A binder to this acyl carrier protein from Paenibacillus faces a mixed surface, where exposed hydrophobic side chains on short helices lie beside acidic residues and an arginine. The chemical problem is to cover the greasy part without stranding those charges away from water. The binder here is a nanobody. All structures are computed, and every change in binding is a prediction that no experiment has checked.

Target sequence: MELSKENIKQLISNVIEVTGEEGADTPLVIGDDVPLDTLGLDSMSFIRLILAIEQAFGIEFADEALMMENFETVNKIVEHVAKVTMVQPSP

Starting nanobody: QVQLQESGGGLVQAGGSLRLSCAASGSTVRLWIMGWYRQAPGKQRELVAHSVQGLMTEYADSVKGRFTISRDNAKNTVYLQMNSLKPEDTAVYYCNAQSFGAGGLRTEYWGQGTQVTVSS

Co-folded model of the target and the binder:
Amino acid sequence: MELSKENIKQLISNVIEVTGEEGADTPLVIGDDVPLDTLGLDSMSFIRLILAIEQAFGIEFADEALMMENFETVNKIVEHVAKVTMVQPSP
Amino acid sequence: QVQLQESGGGLVQAGGSLRLSCAASGSTVRLWIMGWYRQAPGKQRELVAHSVQGLMTEYADSVKGRFTISRDNAKNTVYLQMNSLKPEDTAVYYCNAQSFGAGGLRTEYWGQGTQVTVSS
Repeated sequence: MELSKENIKQLISNVIEVTGEEGADTPLVIGDDVPLDTLGLDSMSFIRLILAIEQAFGIEFADEALMMENFETVNKIVEHVAKVTMVQPSP
Repeated sequence: QVQLQESGGGLVQAGGSLRLSCAASGSTVRLWIMGWYRQAPGKQRELVAHSVQGLMTEYADSVKGRFTISRDNAKNTVYLQMNSLKPEDTAVYYCNAQSFGAGGLRTEYWGQGTQVTVSS
């Protein structure tokens, strides 16, 4: 998956949809700097999001990067995915 | 197949400390829910602490401030530091591991348990 704010927002929307809160046809506007916990994501949903990101981009975050503050917003998620995909050699 | 081996239990006086260890083998437990449960004689097994690395940590109210869960991924091991022990903490302590995928599927494993006895 290509790294973009829109692709990250799609992964977030997929996690929200699995919880059964909003359907896929419901327009969800996710601000780039809006704390994601204000959208109703609990800690288990955040873990599911992190796993979905790792699967979608074919990456593993370093142990020290696995902190809730790194995944608080769309912009922070993009930043930390970019660090993994741009700093480490691509296959 | 995942196996969990607890160690570090024993007899300790009230106010003392113990550190329990749970070594996992058969798979890495990265991003698994790792936890400690305890069961006193005649009681139901109850959650003591569980965590997913630096992302989630929850403690039973009865142990908050006294017990600390931690892990060392290089050793594939989770720990429970138990301070200010009380006779009420006397129980068999079990390590628990739950795999957790993006789709929510879980596989659960239990250790054999280690006895902790706190004398007054």

Numbering runs sequentially along each chain, with no antibody scheme. Residues belong to the nanobody unless assigned to the target, and each variant is compared with the parent sequence, the best design so far.

A102→V/G103→S, in CDR3, leaves predicted binding about the same. Alanine touches target A52, with a backbone hydrogen bond to target R48. Valine adds contact with target L51 but loses that bond, while serine only grazes the surface, so gain and loss may cancel. Neither substitution is kept.

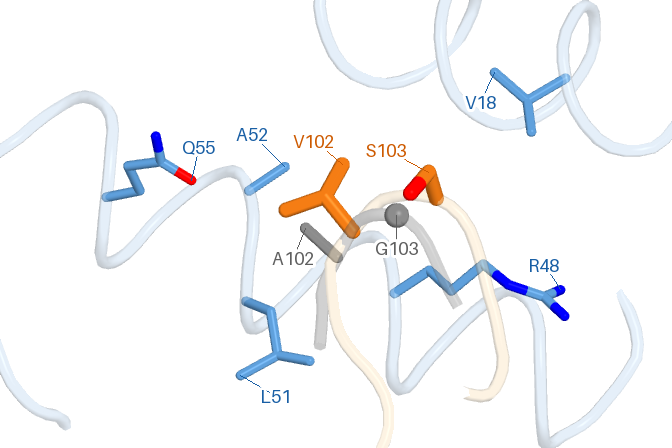
A102→V/G103→S near target R48, L51 and A52, with old side chains gray, new ones orange and target residues blue. Each close-up shows one of several predicted models, with close polar atoms joined by dashes; the discussion ignores those that don't recur across predictions.

Combining V52→I/Q53→L/G101→T across CDR2 and CDR3 also has little effect on predicted binding. I52 adds target S43 to its contact with target I47, position 53 moves from target D63 and L66 onto I47, and position 101 stays peripheral. Neighboring residues both gain and lose contacts, suggesting that packing is merely redistributed. The parent sequence stands.

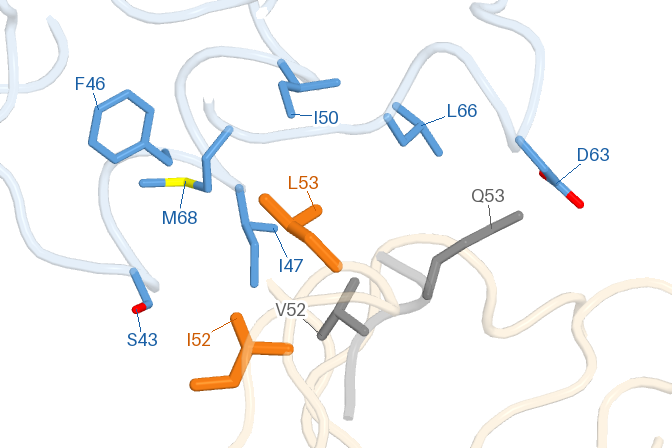
V52→I/Q53→L with target S43, I47, D63 and L66.

G54→L/G101→T/A102→V, in the same two loops, is predicted to boost binding. Where glycine only brushed the target, L54 rests against target M67 and forms a backbone-to-backbone hydrogen bond with target L66. V102 again trades its bond to target R48 for contact with target L51, and T101 remains marginal. Filling space at 54 is a plausible cause, though this variant cannot isolate it. All three are carried forward.

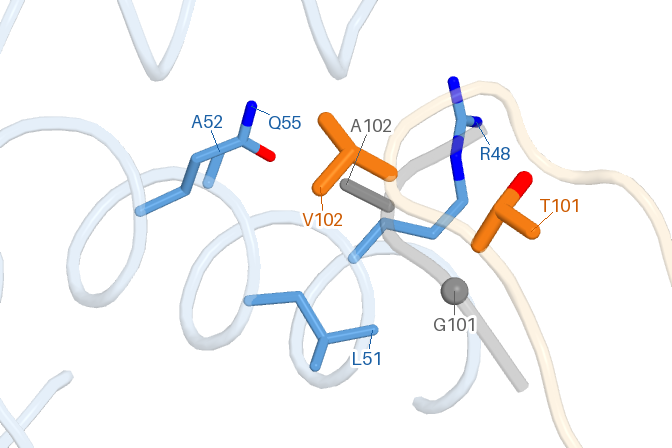
G101→T/A102→V beside target R48, L51 and A52.

With Q53→L alone, in CDR2, predicted binding is improved. Glutamine lay against target L66, whereas leucine reaches target F46 and I47, nonpolar groups that probably favor a hydrocarbon over an amide. The gain comes even though L54 gives up its backbone bond and shifts toward target D63. The same leucine brought no net benefit in the earlier combination, so context seems to matter. It joins the parent sequence.

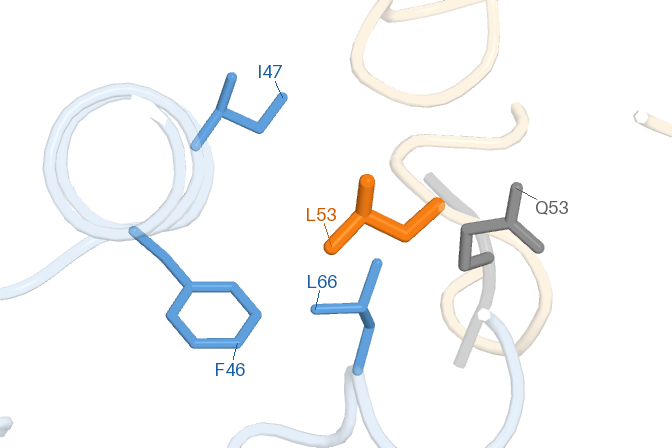
Q53→L among target F46, I47 and L66.

In CDR1, R30→K is predicted to diminish binding. Arginine forms salt bridges with target E54, E60 and D63 and hydrogen-bonds to the backbone of target F61. Lysine retains only the bridge to D63, and the nanobody shifts on the target. Charge alone appears insufficient: the broad guanidinium group can span partners that a single amine cannot. R30 stays.

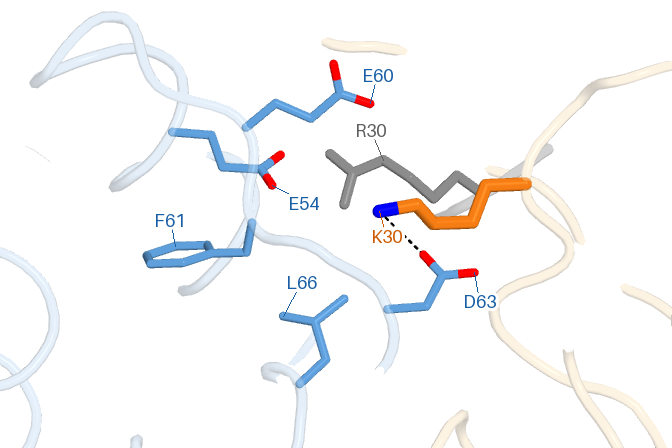
R30→K with target E54, E60, F61 and D63.

Next door, L31→A sharply reduces predicted binding. Leucine lies against target I50 and L51, while alanine makes no lasting contact. The nanobody repositions, bringing W32 onto the helix and breaking the hydrogen bond from framework N73 to target D63. The leucine, which is retained, probably helps seat the whole interface.

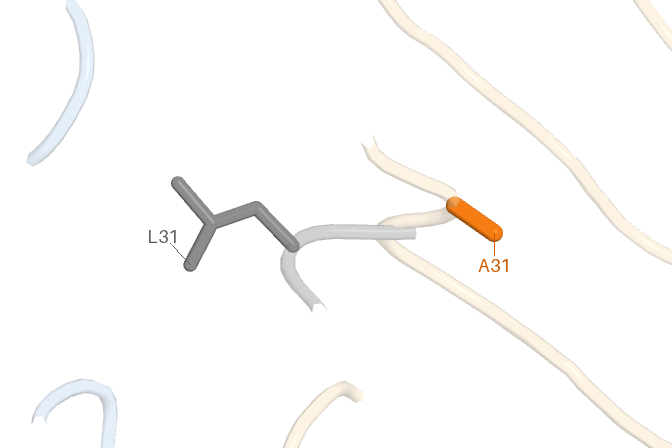
L31→A, with the earlier binder superimposed on the variant's pose.

Predicted binding is reduced by F100→Y in CDR3. Both rings contact target M44, and tyrosine also reaches target R48, so lost packing does not explain the result. The hydroxyl may be costly to remove from water. The parent sequence keeps phenylalanine.

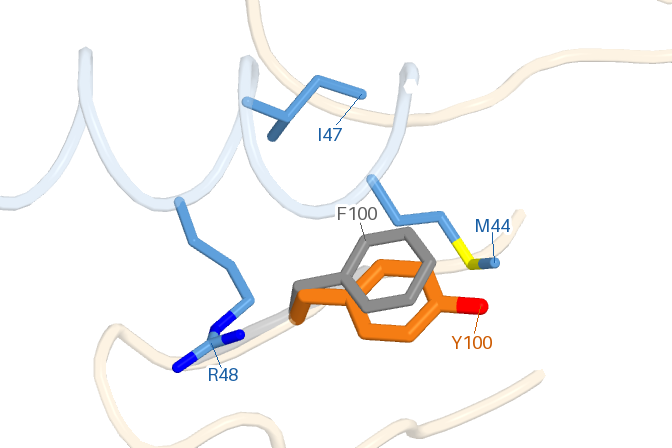
F100→Y near target M44, I47 and R48.

The CDR3 pair G103→S/T107→S is predicted to diminish binding and is set aside. Position 103 skims target R48 before and after, and 107 has no persistent contact in either form. E58 even gains a hydrogen bond to target S43, leaving the decline unexplained by the contacts.

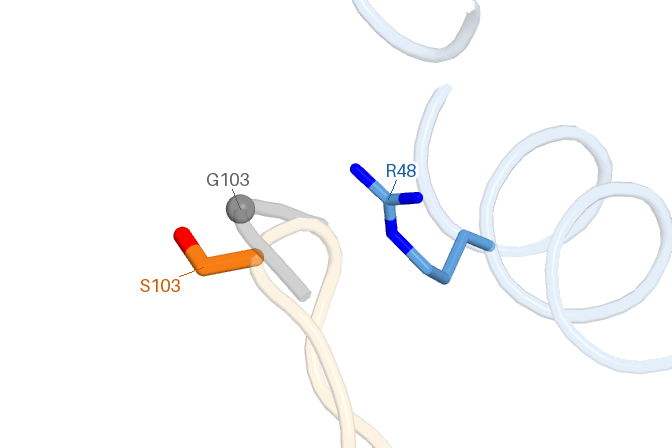
G103→S beside target R48.

For I33→V/L55→F, in CDR1 and CDR2, predicted binding is essentially unchanged. The smaller residue at 33 exchanges target I47 for M44, while the ring at 55 keeps target M67 and adds E64. Both positions may accept other hydrophobic shapes, or the effects may offset each other. Neither is adopted.

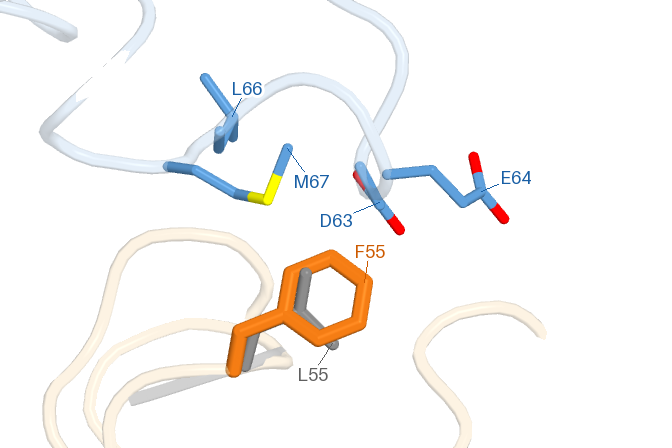
L55→F with target E64 and M67.

F100→W/V102→L/G104→A enlarges three CDR3 residues and is predicted to diminish binding greatly. Tryptophan keeps target M44 and adds R48, leucine reproduces the contacts of valine, and alanine only skirts target V18 and R48. No lost contact accounts for this. Crowding or loop strain is possible, and tyrosine at 100 also fared poorly, but no single substitution can be blamed. All are dropped.

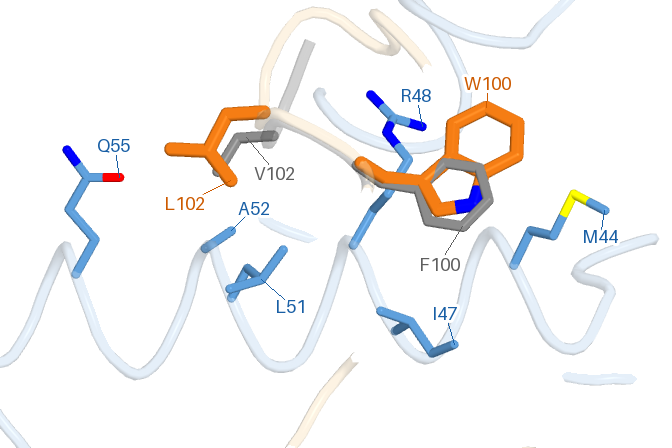
F100→W/V102→L with target M44, R48, L51 and A52.

With V52→I/T107→S, in CDR2 and CDR3, predicted binding is improved. Isoleucine covers target S43 and I47 just as valine does in the parent sequence, and 107 still has no stable partner. An extra methylene might tighten the fit, but the contacts do not establish that, and each substitution has already appeared in a variant that brought no gain. Both are carried forward.

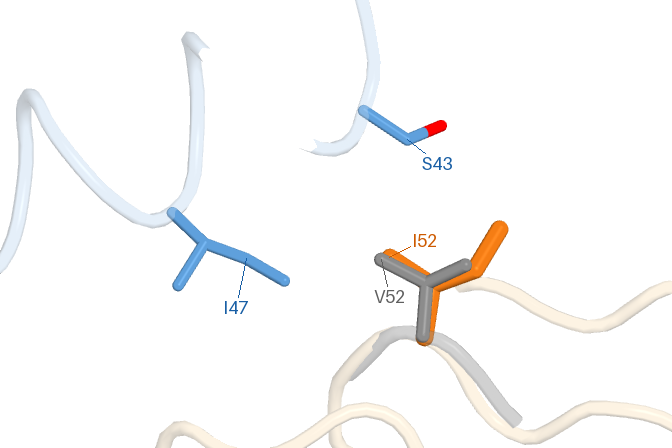
V52→I against target S43 and I47.

G103→S/L105→T, in CDR3, makes no appreciable difference to predicted binding. Serine, like glycine, only brushes target R48, and neither residue at 105 engages the target, consistent with small changes outside the main interface. The parent sequence is retained.

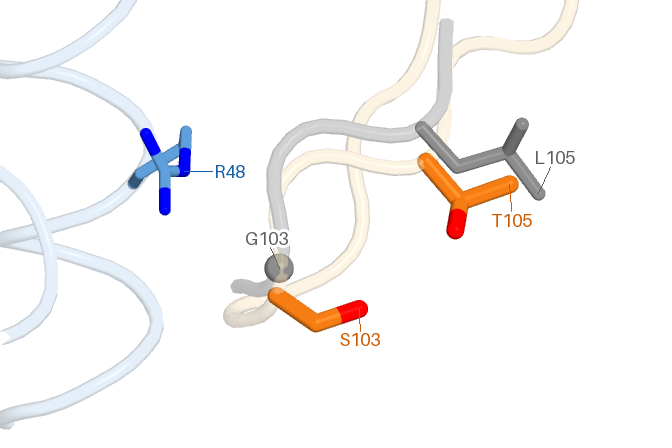
G103→S/L105→T near target R48.

Predicted binding falls steeply with L54→I/G103→N/G104→Q. In CDR2, isoleucine keeps target D63 but loses E64, and R30 loses its salt bridge to target D63. In CDR3, N103 stays marginal, while Q104 gains contact with target V18 and a backbone hydrogen bond to target R48. The broken bridge or the loss of two flexible glycines may outweigh those additions. None is kept.

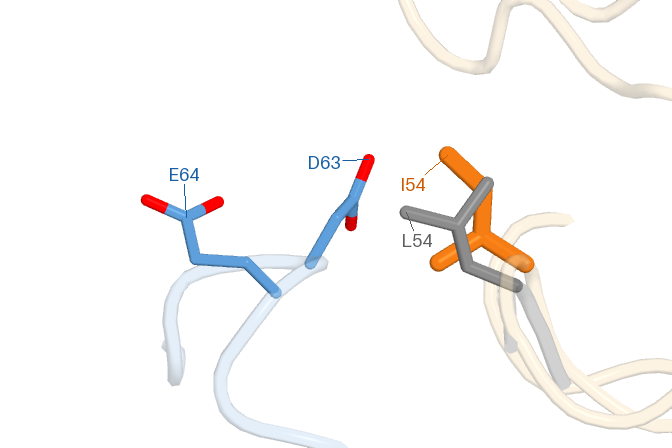
L54→I beside target D63 and E64.

L53→H, in CDR2, is predicted to diminish binding substantially. Leucine here nestles among target F46, I47 and L66. Histidine keeps the first two and hydrogen-bonds to the backbone of target S43, but loses L66. As with glutamine, a polar group seems poorly suited to this hydrophobic patch, even with a hydrogen bond to offer. Leucine stays.

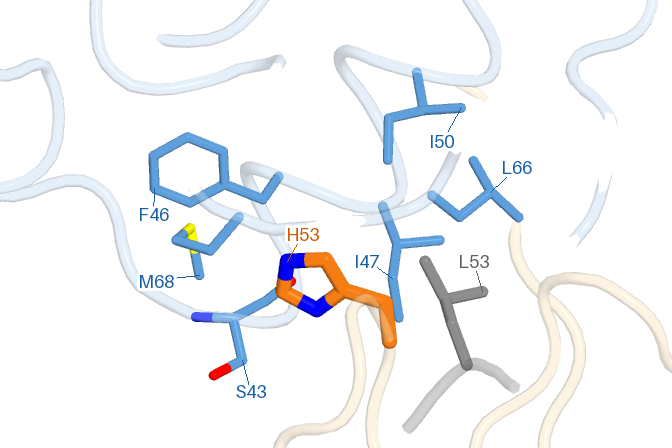
L53→H among target S43, F46, I47 and L66.

The CDR3 reversion V102→A leaves predicted binding much as it was. Both residues touch target L51 and A52, and in this background both make the backbone bond to target R48. Valine remains, but its extra carbons appear dispensable, which suggests that the earlier gain owed more to its companions at 54 or 101.

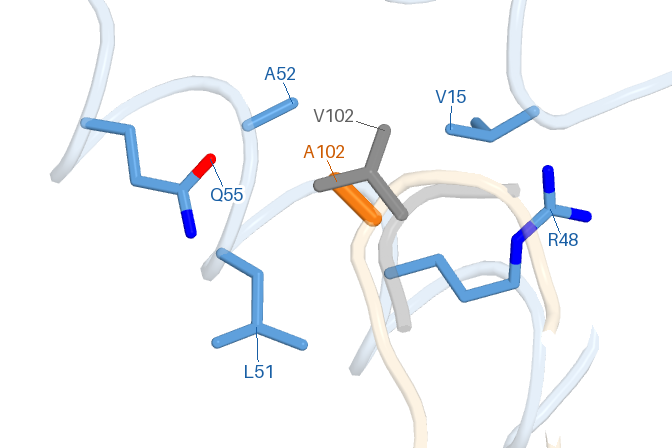
V102→A with target R48, L51 and A52.

After T28→S/G103→S/L105→T, predicted binding is again about level. Position 28 in CDR1 and position 105 in CDR3 hold no consistent contact before or after, and 103 stays at the fringe of target R48. The interface seems indifferent to this set, which is not taken up.

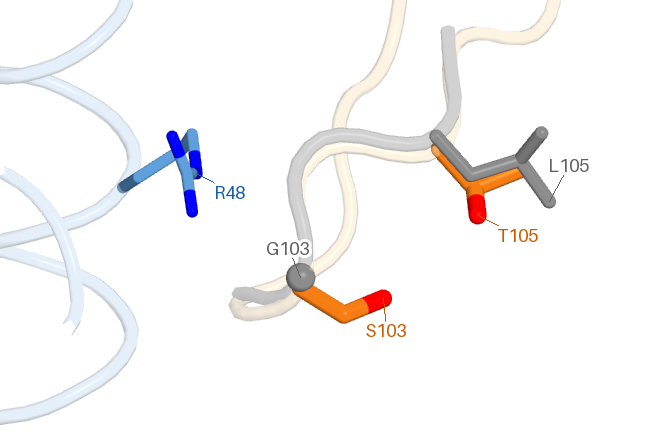
G103→S/L105→T shown with target R48.

L54→R/G103→R puts positive charge into CDR2 and CDR3, and predicted binding is reduced. Despite the nearby acids, R54 forms no salt bridge, exchanging leucine's packing against target D63 and E64 for a backbone bond to target L66. R30 loses its bridge to target D63, and R103 sits at the edge of the like-charged target R48. Either could contribute, and both substitutions are discarded.

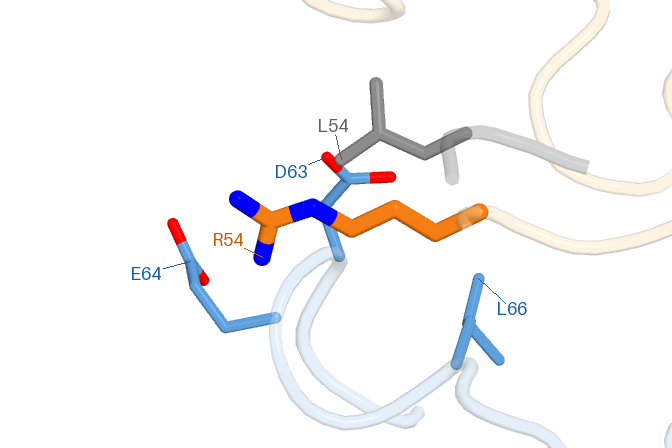
L54→R near target D63, E64 and L66.

The CDR1 variant R30→S/L31→P is predicted to diminish binding severely and is not kept. It cannot be placed reliably on the target, so its contacts are unknown. Presumably serine cannot replace the arginine's bridges to target E54, E60 and D63, while proline constrains the backbone and removes the leucine that covered target I50 and L51.

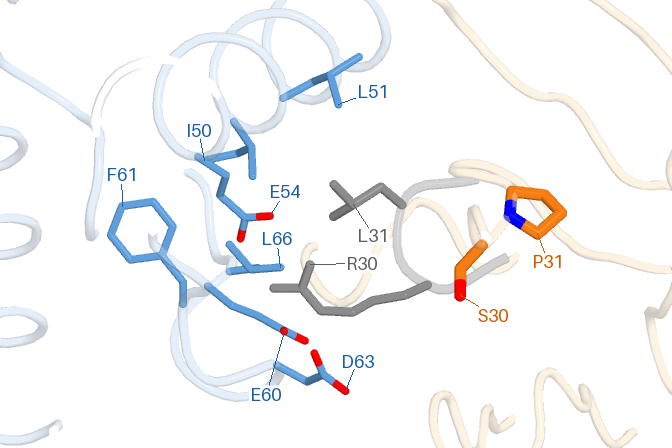
R30→S/L31→P overlaid on the earlier design's pose, with target I50, L51, E54, E60 and D63.

With G103→N alone, in CDR3, predicted binding is greatly reduced. Glycine grazes target R48 and asparagine adds only a faint touch on target V18, so the contacts offer little explanation. The loop may need a small or flexible residue here: serine is tolerated in most combinations, whereas every variant with asparagine or arginine loses ground. Glycine stays.

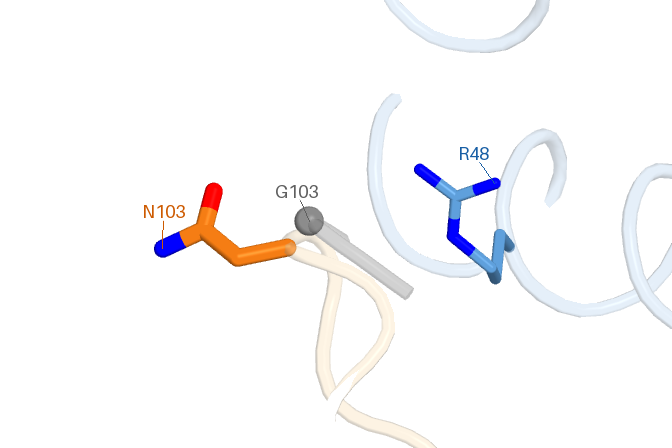
G103→N beside target R48.

The best design overall carries V52→I/Q53→L/G54→L/G101→T/A102→V/T107→S. Its predicted binding is far better than that of the starting nanobody, and its interface is modeled with moderate confidence.

Final nanobody: QVQLQESGGGLVQAGGSLRLSCAASGSTVRLWIMGWYRQAPGKQRELVAHSILLLMTEYADSVKGRFTISRDNAKNTVYLQMNSLKPEDTAVYYCNAQSFTVGGLRSEYWGQGTQVTVSS

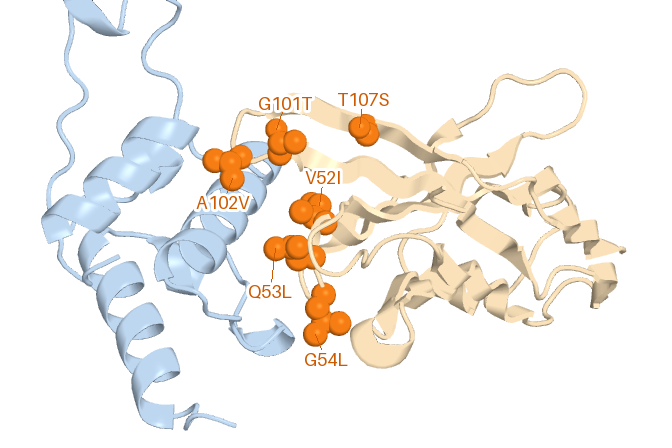
The final complex, with the target pale blue, the nanobody pale orange and side chains that differ from the start as orange spheres.

The predictions favor a hydrophobic binding face with a well-placed arginine at its edge. In CDR1, that means arginine at 30 for target E54, E60 and D63, and leucine at 31 for target I50 and L51, with framework N73 also bonding to target D63. In CDR2, the clearest preference is leucine at 53, against target F46, I47 and L66. Isoleucine at 52 and leucine at 54 are favored too, though only on evidence from combined substitutions, while I33, L55 and M56 extend the nonpolar cover. In CDR3, the models favor phenylalanine at 100 against target M44, alanine or valine at 102 against target L51 and A52, and glycine at 103.

They argue against shortening 30 or 31, placing a polar residue at 53, and adding bulk at 100 or 103. Extra positive charge is not automatically helpful near the target's acids, and a new hydrogen bond or contact need not improve predicted binding, particularly when it comes at the expense of hydrophobic packing or the R30 network.